# Exploring a nanobody interface on a ribonuclease P protein

The target was the ribonuclease P protein component from an Actinomycetota bacterium: MDVKILVFKGKQEIKFETLKKSSDFIKLNKEGKFIECGNFKLIILKSNQDIGRLRLGYIISKKIGKAVARNRIKRLIKEVFRNLEKENTVSYDILFIAKKSICNLSYPDLKNQITKSVQPILH

The starting binder was a nanobody (VHH): QVQLAESGGGLVQAGGSLRLSCAASGRLSDFVTLGWFRQAPGKERDFVAGIITEGSITYYADSVKGRFTITRDNYKNTLYLQMDSLKPEDTAVYYCKGRRYVSGSSSSYPVWGQGTLVTVSS

Structure prediction before any mutation:
């Protein structure tokens, strides 16, 4: 399964790509902060690159739910991460890993869980 | 309390193959990441291969890409490293690693195996 990536600078979604570089995963595994949130898992790495961009990779497999449900989760994740407060001089790499239980959450609860888990790390 | 135990190390000629096993005392799916690291004499422990358990995303250090294959068997709770086309530079103690969370916490911790020695002679 290829990991899809969205790149944000501020609130602008500036490109979409597939994460294939082993170096990205190696850095996340070695240096990333691992966060468990009950319905999803996160790996967050503050980048040494200095330009206020956020790279969001997400894993939302077919085992999570039907396509309609998965697409709504993708849209909510994009919207939450687009609107998080970010320092202009710091870049972040974030891997979002959905758990099967994520489909049982209301969208307000999921948004709140993501915000609570991520916002303190982004300052 | 989950433990990891490696096996399958040994002496092999350059160009040969070995398969390492890492048996977990619990479910592999409880880890966020699983992987193999190695430490050659006098060197720091280096990454070899890893897997993100959700979606089974595998990734490799450049030095082993195309030669080594990480796999897992969730029924046997065992992680594998197939090592082909071995070189003397692959000589090291190989460690299995898993990373899991404390439930309800932002904390995580690694679980390491004891290591298994691989010696590749020219």

The site spanned two kinds of target surface. A helix supplied S22, F25, I26 and N29, while strands supplied K33, F34, I35, E36, K41, I43, I59, L95, I97 and A98, with S61 in a loop. Much of this surface is hydrophobic, with polar and charged side chains scattered through it.

Residues are numbered sequentially along each chain, not by an antibody scheme. All structures and mutation effects here were computed predictions, not measurements.

## CDR2 and CDR3

The first mutant, E54->D + S106->P, was predicted to bind more weakly than the starting nanobody. It shortened an acidic side chain in CDR2 and put a backbone-restricting proline into CDR3. Neither the start nor the mutant could be placed reliably on the target, so no contact could explain the decline.

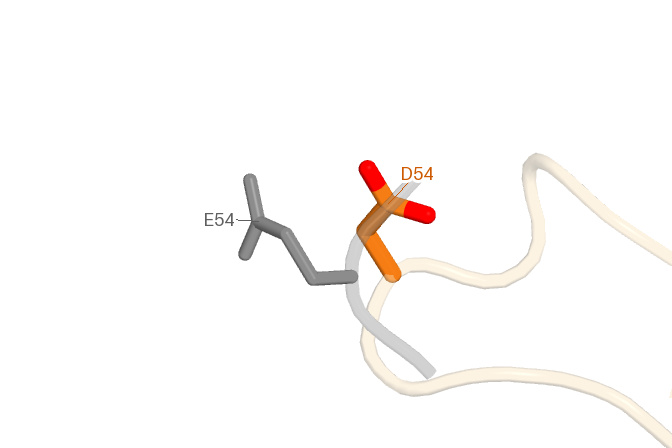
E54->D, with the old binder laid onto the new pose, shows the old side chain in gray and the new in orange, while target residues, blue in close-ups, are too distant to appear. Each close-up shows one of several predicted models, with close polar atoms joined by dashes; a bond that most other predictions lack is treated as absent in the text.

Predicted affinity also fell with Y59->R + S106->R, again made from the start. These mutations added a long, positively charged side chain to both CDR2 and CDR3, and cost CDR2 an aromatic ring. The binding mode remained uncertain, and the two effects could not be separated.

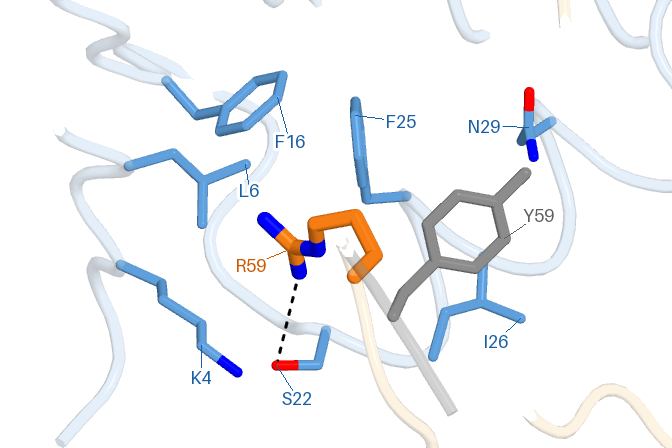
Binder Y59->R is shown among target K4, L6, F16, S22, F25, I26 and N29.

Y59->R + Y101->R had a negative predicted effect as well. Two binder tyrosines gave way to arginines, exchanging flat rings for flexible, charged chains. Once more, there was no dependable interface to inspect.

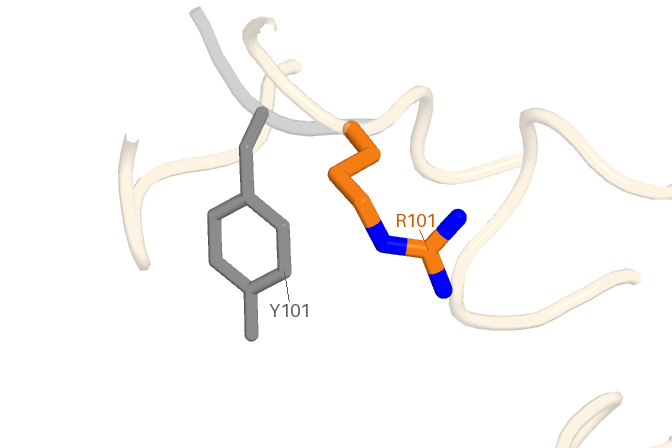
Y101->R is shown with the old binder laid onto the new pose and no target residue within drawing range.

Y101->K, on its own, was expected to be a weaker binder than the start. Its placement was unresolved too, but as a single mutation it gave a cleaner lesson: positively charged lysine suited this CDR3 position less well than tyrosine.

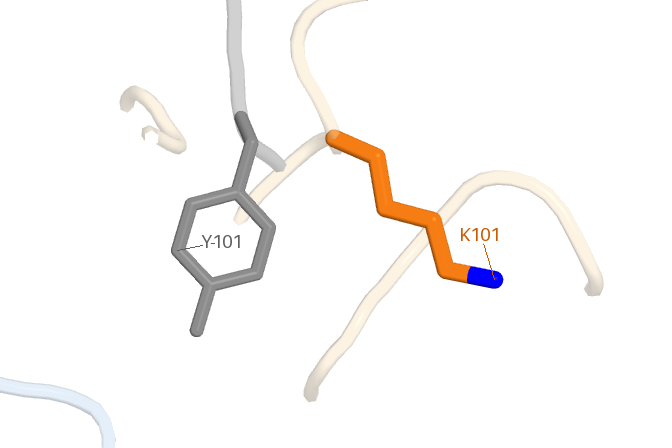
Y101->K appears with the old binder overlaid on the new pose and no target residue near enough to draw.

With Y59->W + Y101->R, predicted affinity again dropped below that of the start. Binder position 59 stayed aromatic this time, with a larger ring system, but the pair produced no well-defined complex. The starting sequence remained the best design so far.

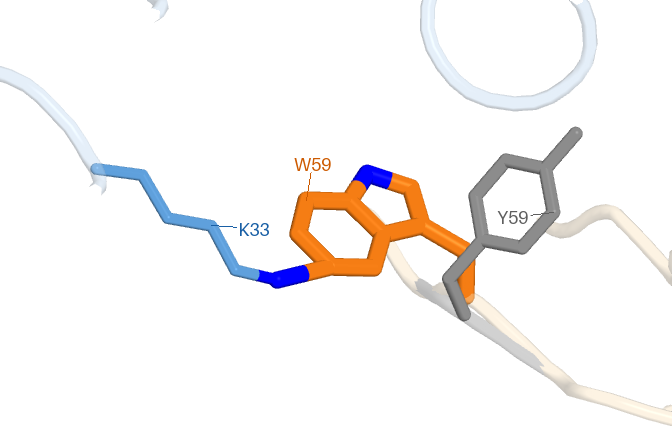
Binder Y59->W is shown near target K33, with the old binder laid onto the new pose.

Y101->F was predicted to bind far more tightly, and it became the best design so far. The nanobody now had a defined position, with its F101 lying against target F34, I35, E36 and K41.

The only chemical change was the loss of tyrosine's hydroxyl group. Target F34 and I35 are hydrophobic, and even glutamate and lysine offer nonpolar carbons below their charged tips. A plausible reading is that this patch welcomed a nonpolar side chain but had no room, or no hydrogen-bond partner, for the hydroxyl.

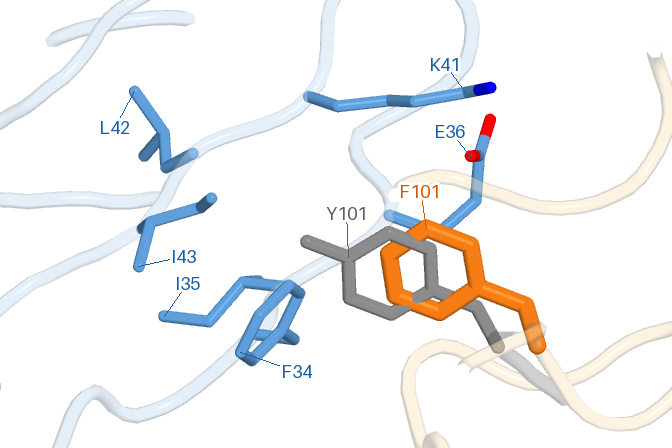
Binder Y101->F is shown with target F34, I35, E36, K41, L42 and I43.

## Around target N29 and I59

Built on the F101 design, G55->F + K97->R had a strongly negative predicted effect. Binder G55 in CDR2 had only grazed target M1, I59 and S61, and binder K97 in CDR3 had just brushed target N29. After the mutations, the nanobody had no reliable placement. Glycine fits tight spaces and unusual backbone angles, so phenylalanine may have crowded or distorted the loop, although the arginine could also have contributed.

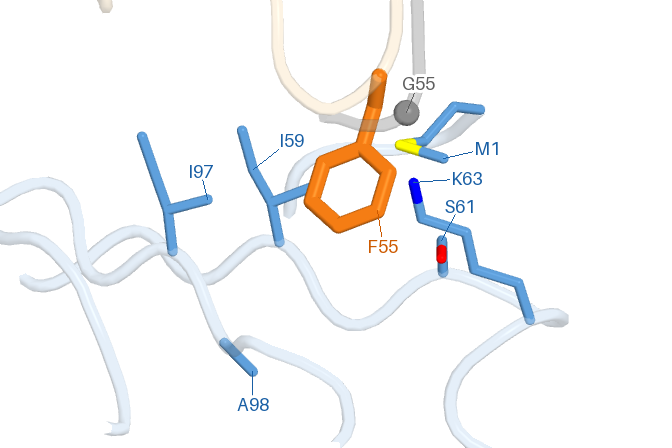
Binder G55->F is shown with target M1, I59, S61, K63, I97 and A98.

Predicted affinity fell sharply with T33->H in CDR1. In the best design so far, binder T33 formed a hydrogen bond to target N29 and rested against target F34, linking the helix and a strand. With histidine, the whole binding mode became uncertain. Histidine can form hydrogen bonds too, but its larger ring probably could not reproduce threonine's short reach.

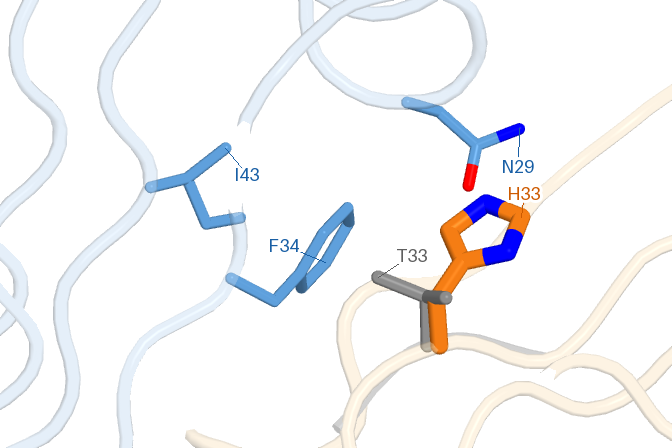
Binder T33->H is shown beside target N29, F34 and I43.

T33->L was likewise expected to be a much weaker binder than the F101 design. Here the complex stayed defined: binder L33 touched target N29, F34 and I43, but its side chain could not make the hydrogen bond. Elsewhere, binder K97 gained a hydrogen bond to target N29 and binder S108 met target F34, while binder I57 lost its contact with target V3.

The new contacts evidently did not compensate. Together with the histidine result, this suggested that position 33 depended on threonine's small size, its hydroxyl, or both.

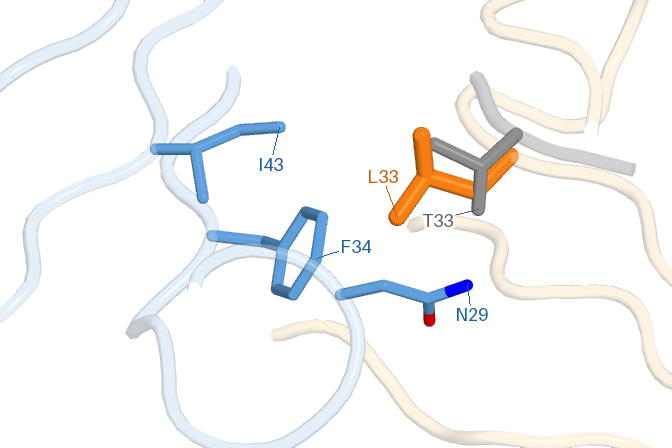
Binder T33->L is shown with target N29, F34 and I43.

T33->H + E54->F was predicted to bind far more weakly than the best design so far. Binder E54 had lain against target I59 and I97 while forming a hydrogen bond to target S61. Phenylalanine could in principle suit those isoleucines, but it cannot make that bond, and the mutant had no trustworthy pose. Because T33->H was already damaging alone, the pair showed only that E54->F did not rescue it.

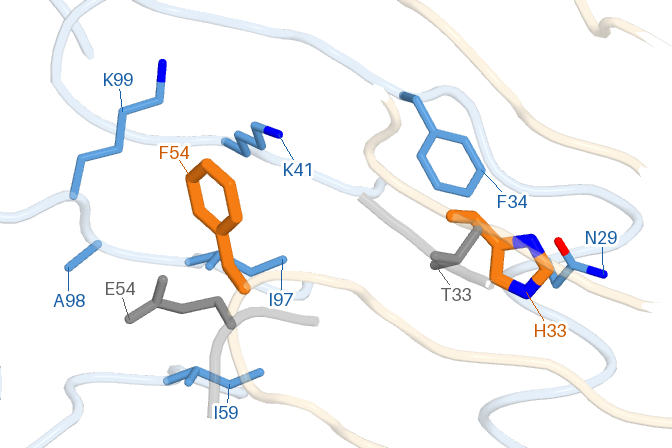
Binder E54->F and T33->H are shown with target residues including N29, F34, I59 and I97.

## The target strand at F34 to E36 and the surrounding binder loops

E54->H + F101->Y brought a large fall in predicted affinity. The mutations altered two contact points at once, binder 54 at target I59, S61 and I97, and binder 101 at target F34 to E36 and K41. No clear binding mode survived. Restoring the starting tyrosine could have been enough to explain this, leaving the effect of histidine unknown.

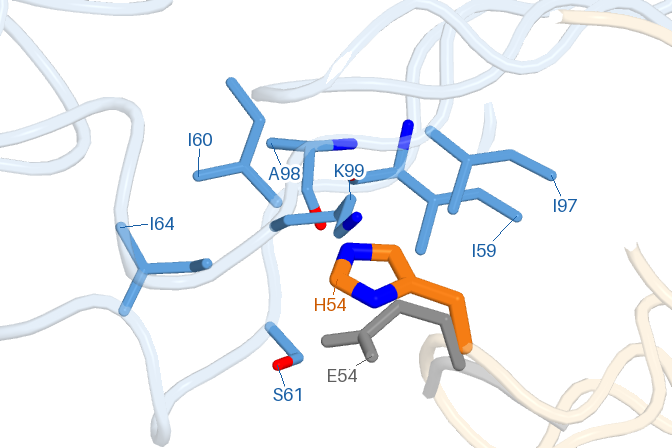
Binder E54->H is shown near target residues including I59, S61 and I97, with the mutant laid onto the earlier design's pose.

For F101->W + S106->K, the predicted effect was also strongly negative. Binder F101 had covered the patch around target F34, and binder S106 had touched target E36, but the mutant could not be positioned with confidence. Tryptophan may have been too bulky for that patch. Lysine near a glutamate looks attractive on charge alone, yet its length might have been a problem too, and the pair did not separate these possibilities.

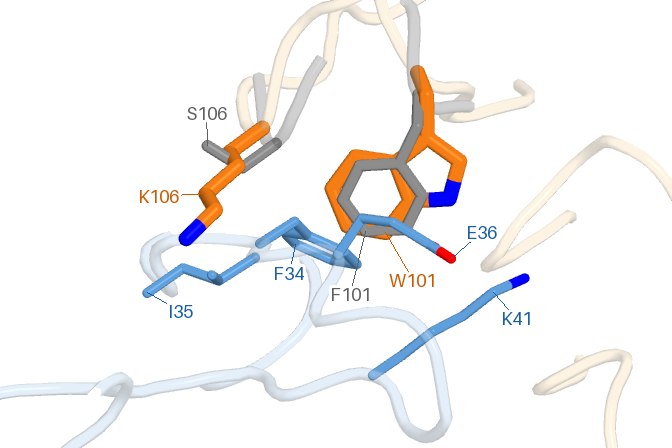
Binder F101->W and S106->K are shown with target F34, I35, E36 and K41.

Predicted affinity rose with S56->D + S107->V, and both mutations joined F101 in the best design so far. Neither binder position, 56 in CDR2 or 107 in CDR3, made a persistent target contact before or after, so contacts did not explain the gain. Aspartate might have complemented the lysine- and arginine-rich target from a distance, or branched valine might have steadied CDR3.

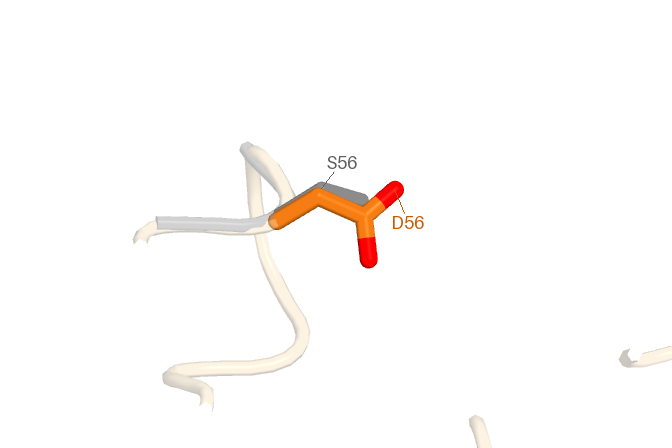
Binder S56->D is shown with no target residue close enough to draw.

Added to that design, L28->I + T53->I left predicted affinity about the same. The first mutation reshaped a hydrophobic side chain in CDR1, and the second made a CDR2 position nonpolar. Neither position engaged the target consistently in either form, which fitted the neutral result. The pair was not kept.

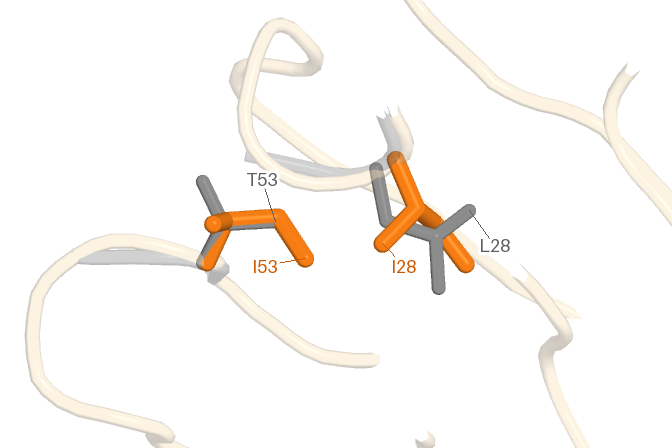
Binder L28->I and T53->I are shown with no target residue in drawing range.

S103->R made no appreciable difference to predicted binding, and it was not carried forward either. Neither serine nor arginine held a lasting target contact from this CDR3 position. A large, charged side chain was thus tolerated just two residues from the sensitive binder position 101, probably because it stayed clear of the interface.

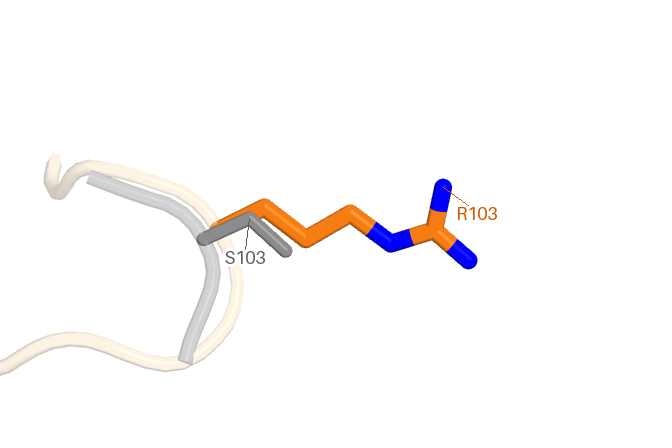
Binder S103->R appears with no target residue near enough to be included.

V32->N + F101->Y was expected to be a far weaker binder than the best design so far. Binder V32 in CDR1 had leaned on target F34 and K41, both also touched by binder F101. The mutations brought polar groups to this shared patch, and the nanobody's placement became uncertain. That fitted a preference for nonpolar contact there, although the returning tyrosine obscured any separate cost of asparagine.

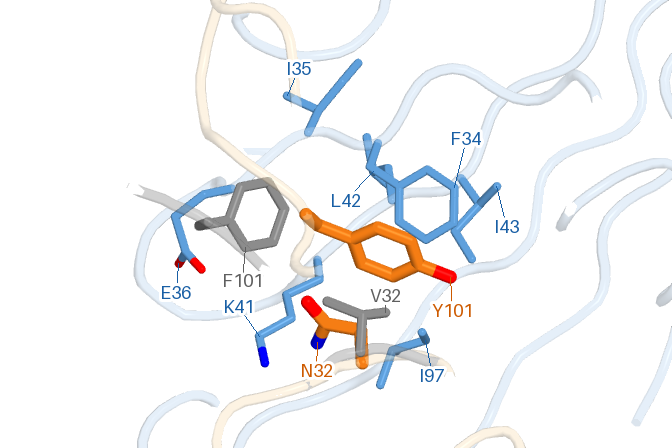
Binder F101->Y and V32->N are shown near target residues including F34, I35, E36 and K41, with the mutant laid onto the earlier design's pose.

F101->I + P110->E was predicted to bind more tightly and became the best design so far. Binder I101 met the same target residues as phenylalanine had, F34, I35, E36 and K41, so an aromatic ring was not essential. Binder position 110 had no stable target contact as either proline or glutamate.

Other parts of CDR3 gained contacts. Binder S105 formed a backbone-to-backbone hydrogen bond with target E36, binder S106 settled against target I35, and binder S108 reached target F34. In CDR1, binder T33 lost its contact with target F34. The smaller isoleucine may have let CDR3 approach the strand, or replacing proline may have freed the loop to adjust. Neither mutation was tested alone.

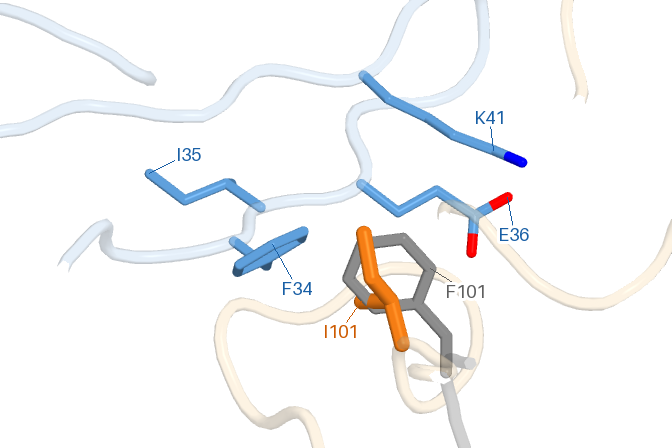
Binder F101->I is shown with target F34, I35, E36 and K41.

## The whole interface

That mutant was the best design overall, differing from the start by S56->D + Y101->I + S107->V + P110->E. It had a confidently modelled interface and was predicted to bind far more tightly than the starting nanobody.

Its sequence was: QVQLAESGGGLVQAGGSLRLSCAASGRLSDFVTLGWFRQAPGKERDFVAGIITEGDITYYADSVKGRFTITRDNYKNTLYLQMDSLKPEDTAVYYCKGRRIVSGSSVSYEVWGQGTLVTVSS

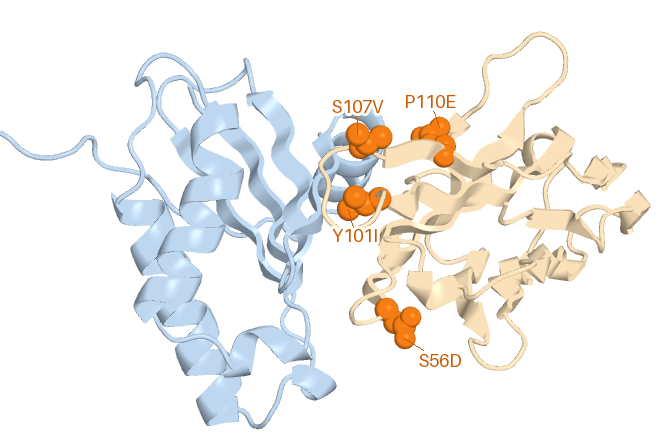
The whole final complex is shown with the target in pale blue, the binder in pale orange and the side chains that differ from the start as orange spheres.

Against this target, the predictions favored a moderately sized, nonpolar side chain at binder position 101, facing target F34, I35, E36 and K41. Phenylalanine suited it, as did isoleucine alongside E110. Binder V32, R99 and S108 also gathered around target F34, while the backbones of binder G104 and S105 formed hydrogen bonds to target E36.

At the helix, the predictions favored a small, hydrogen-bonding threonine at binder position 33, opposite target N29. Binder F47, I52, I57 and Y59 together covered the hydrophobic target pair F25 and I26, and binder E54 lay across target I59 and I97 with a hydrogen bond to target S61. The roles of these five binder residues rested on modelled contacts, since none was mutated alone. Binder D56 and V107 were favored as a pair, without steady contacts of their own.

The predictions argued most directly against tyrosine or lysine at binder position 101 and histidine or leucine at 33. Arginine or tryptophan at 101, asparagine at 32, bulk at 55, and replacements at 54, 59, 97 or 106 appeared only in double mutants with lower predicted affinity, so the case for avoiding each was less certain.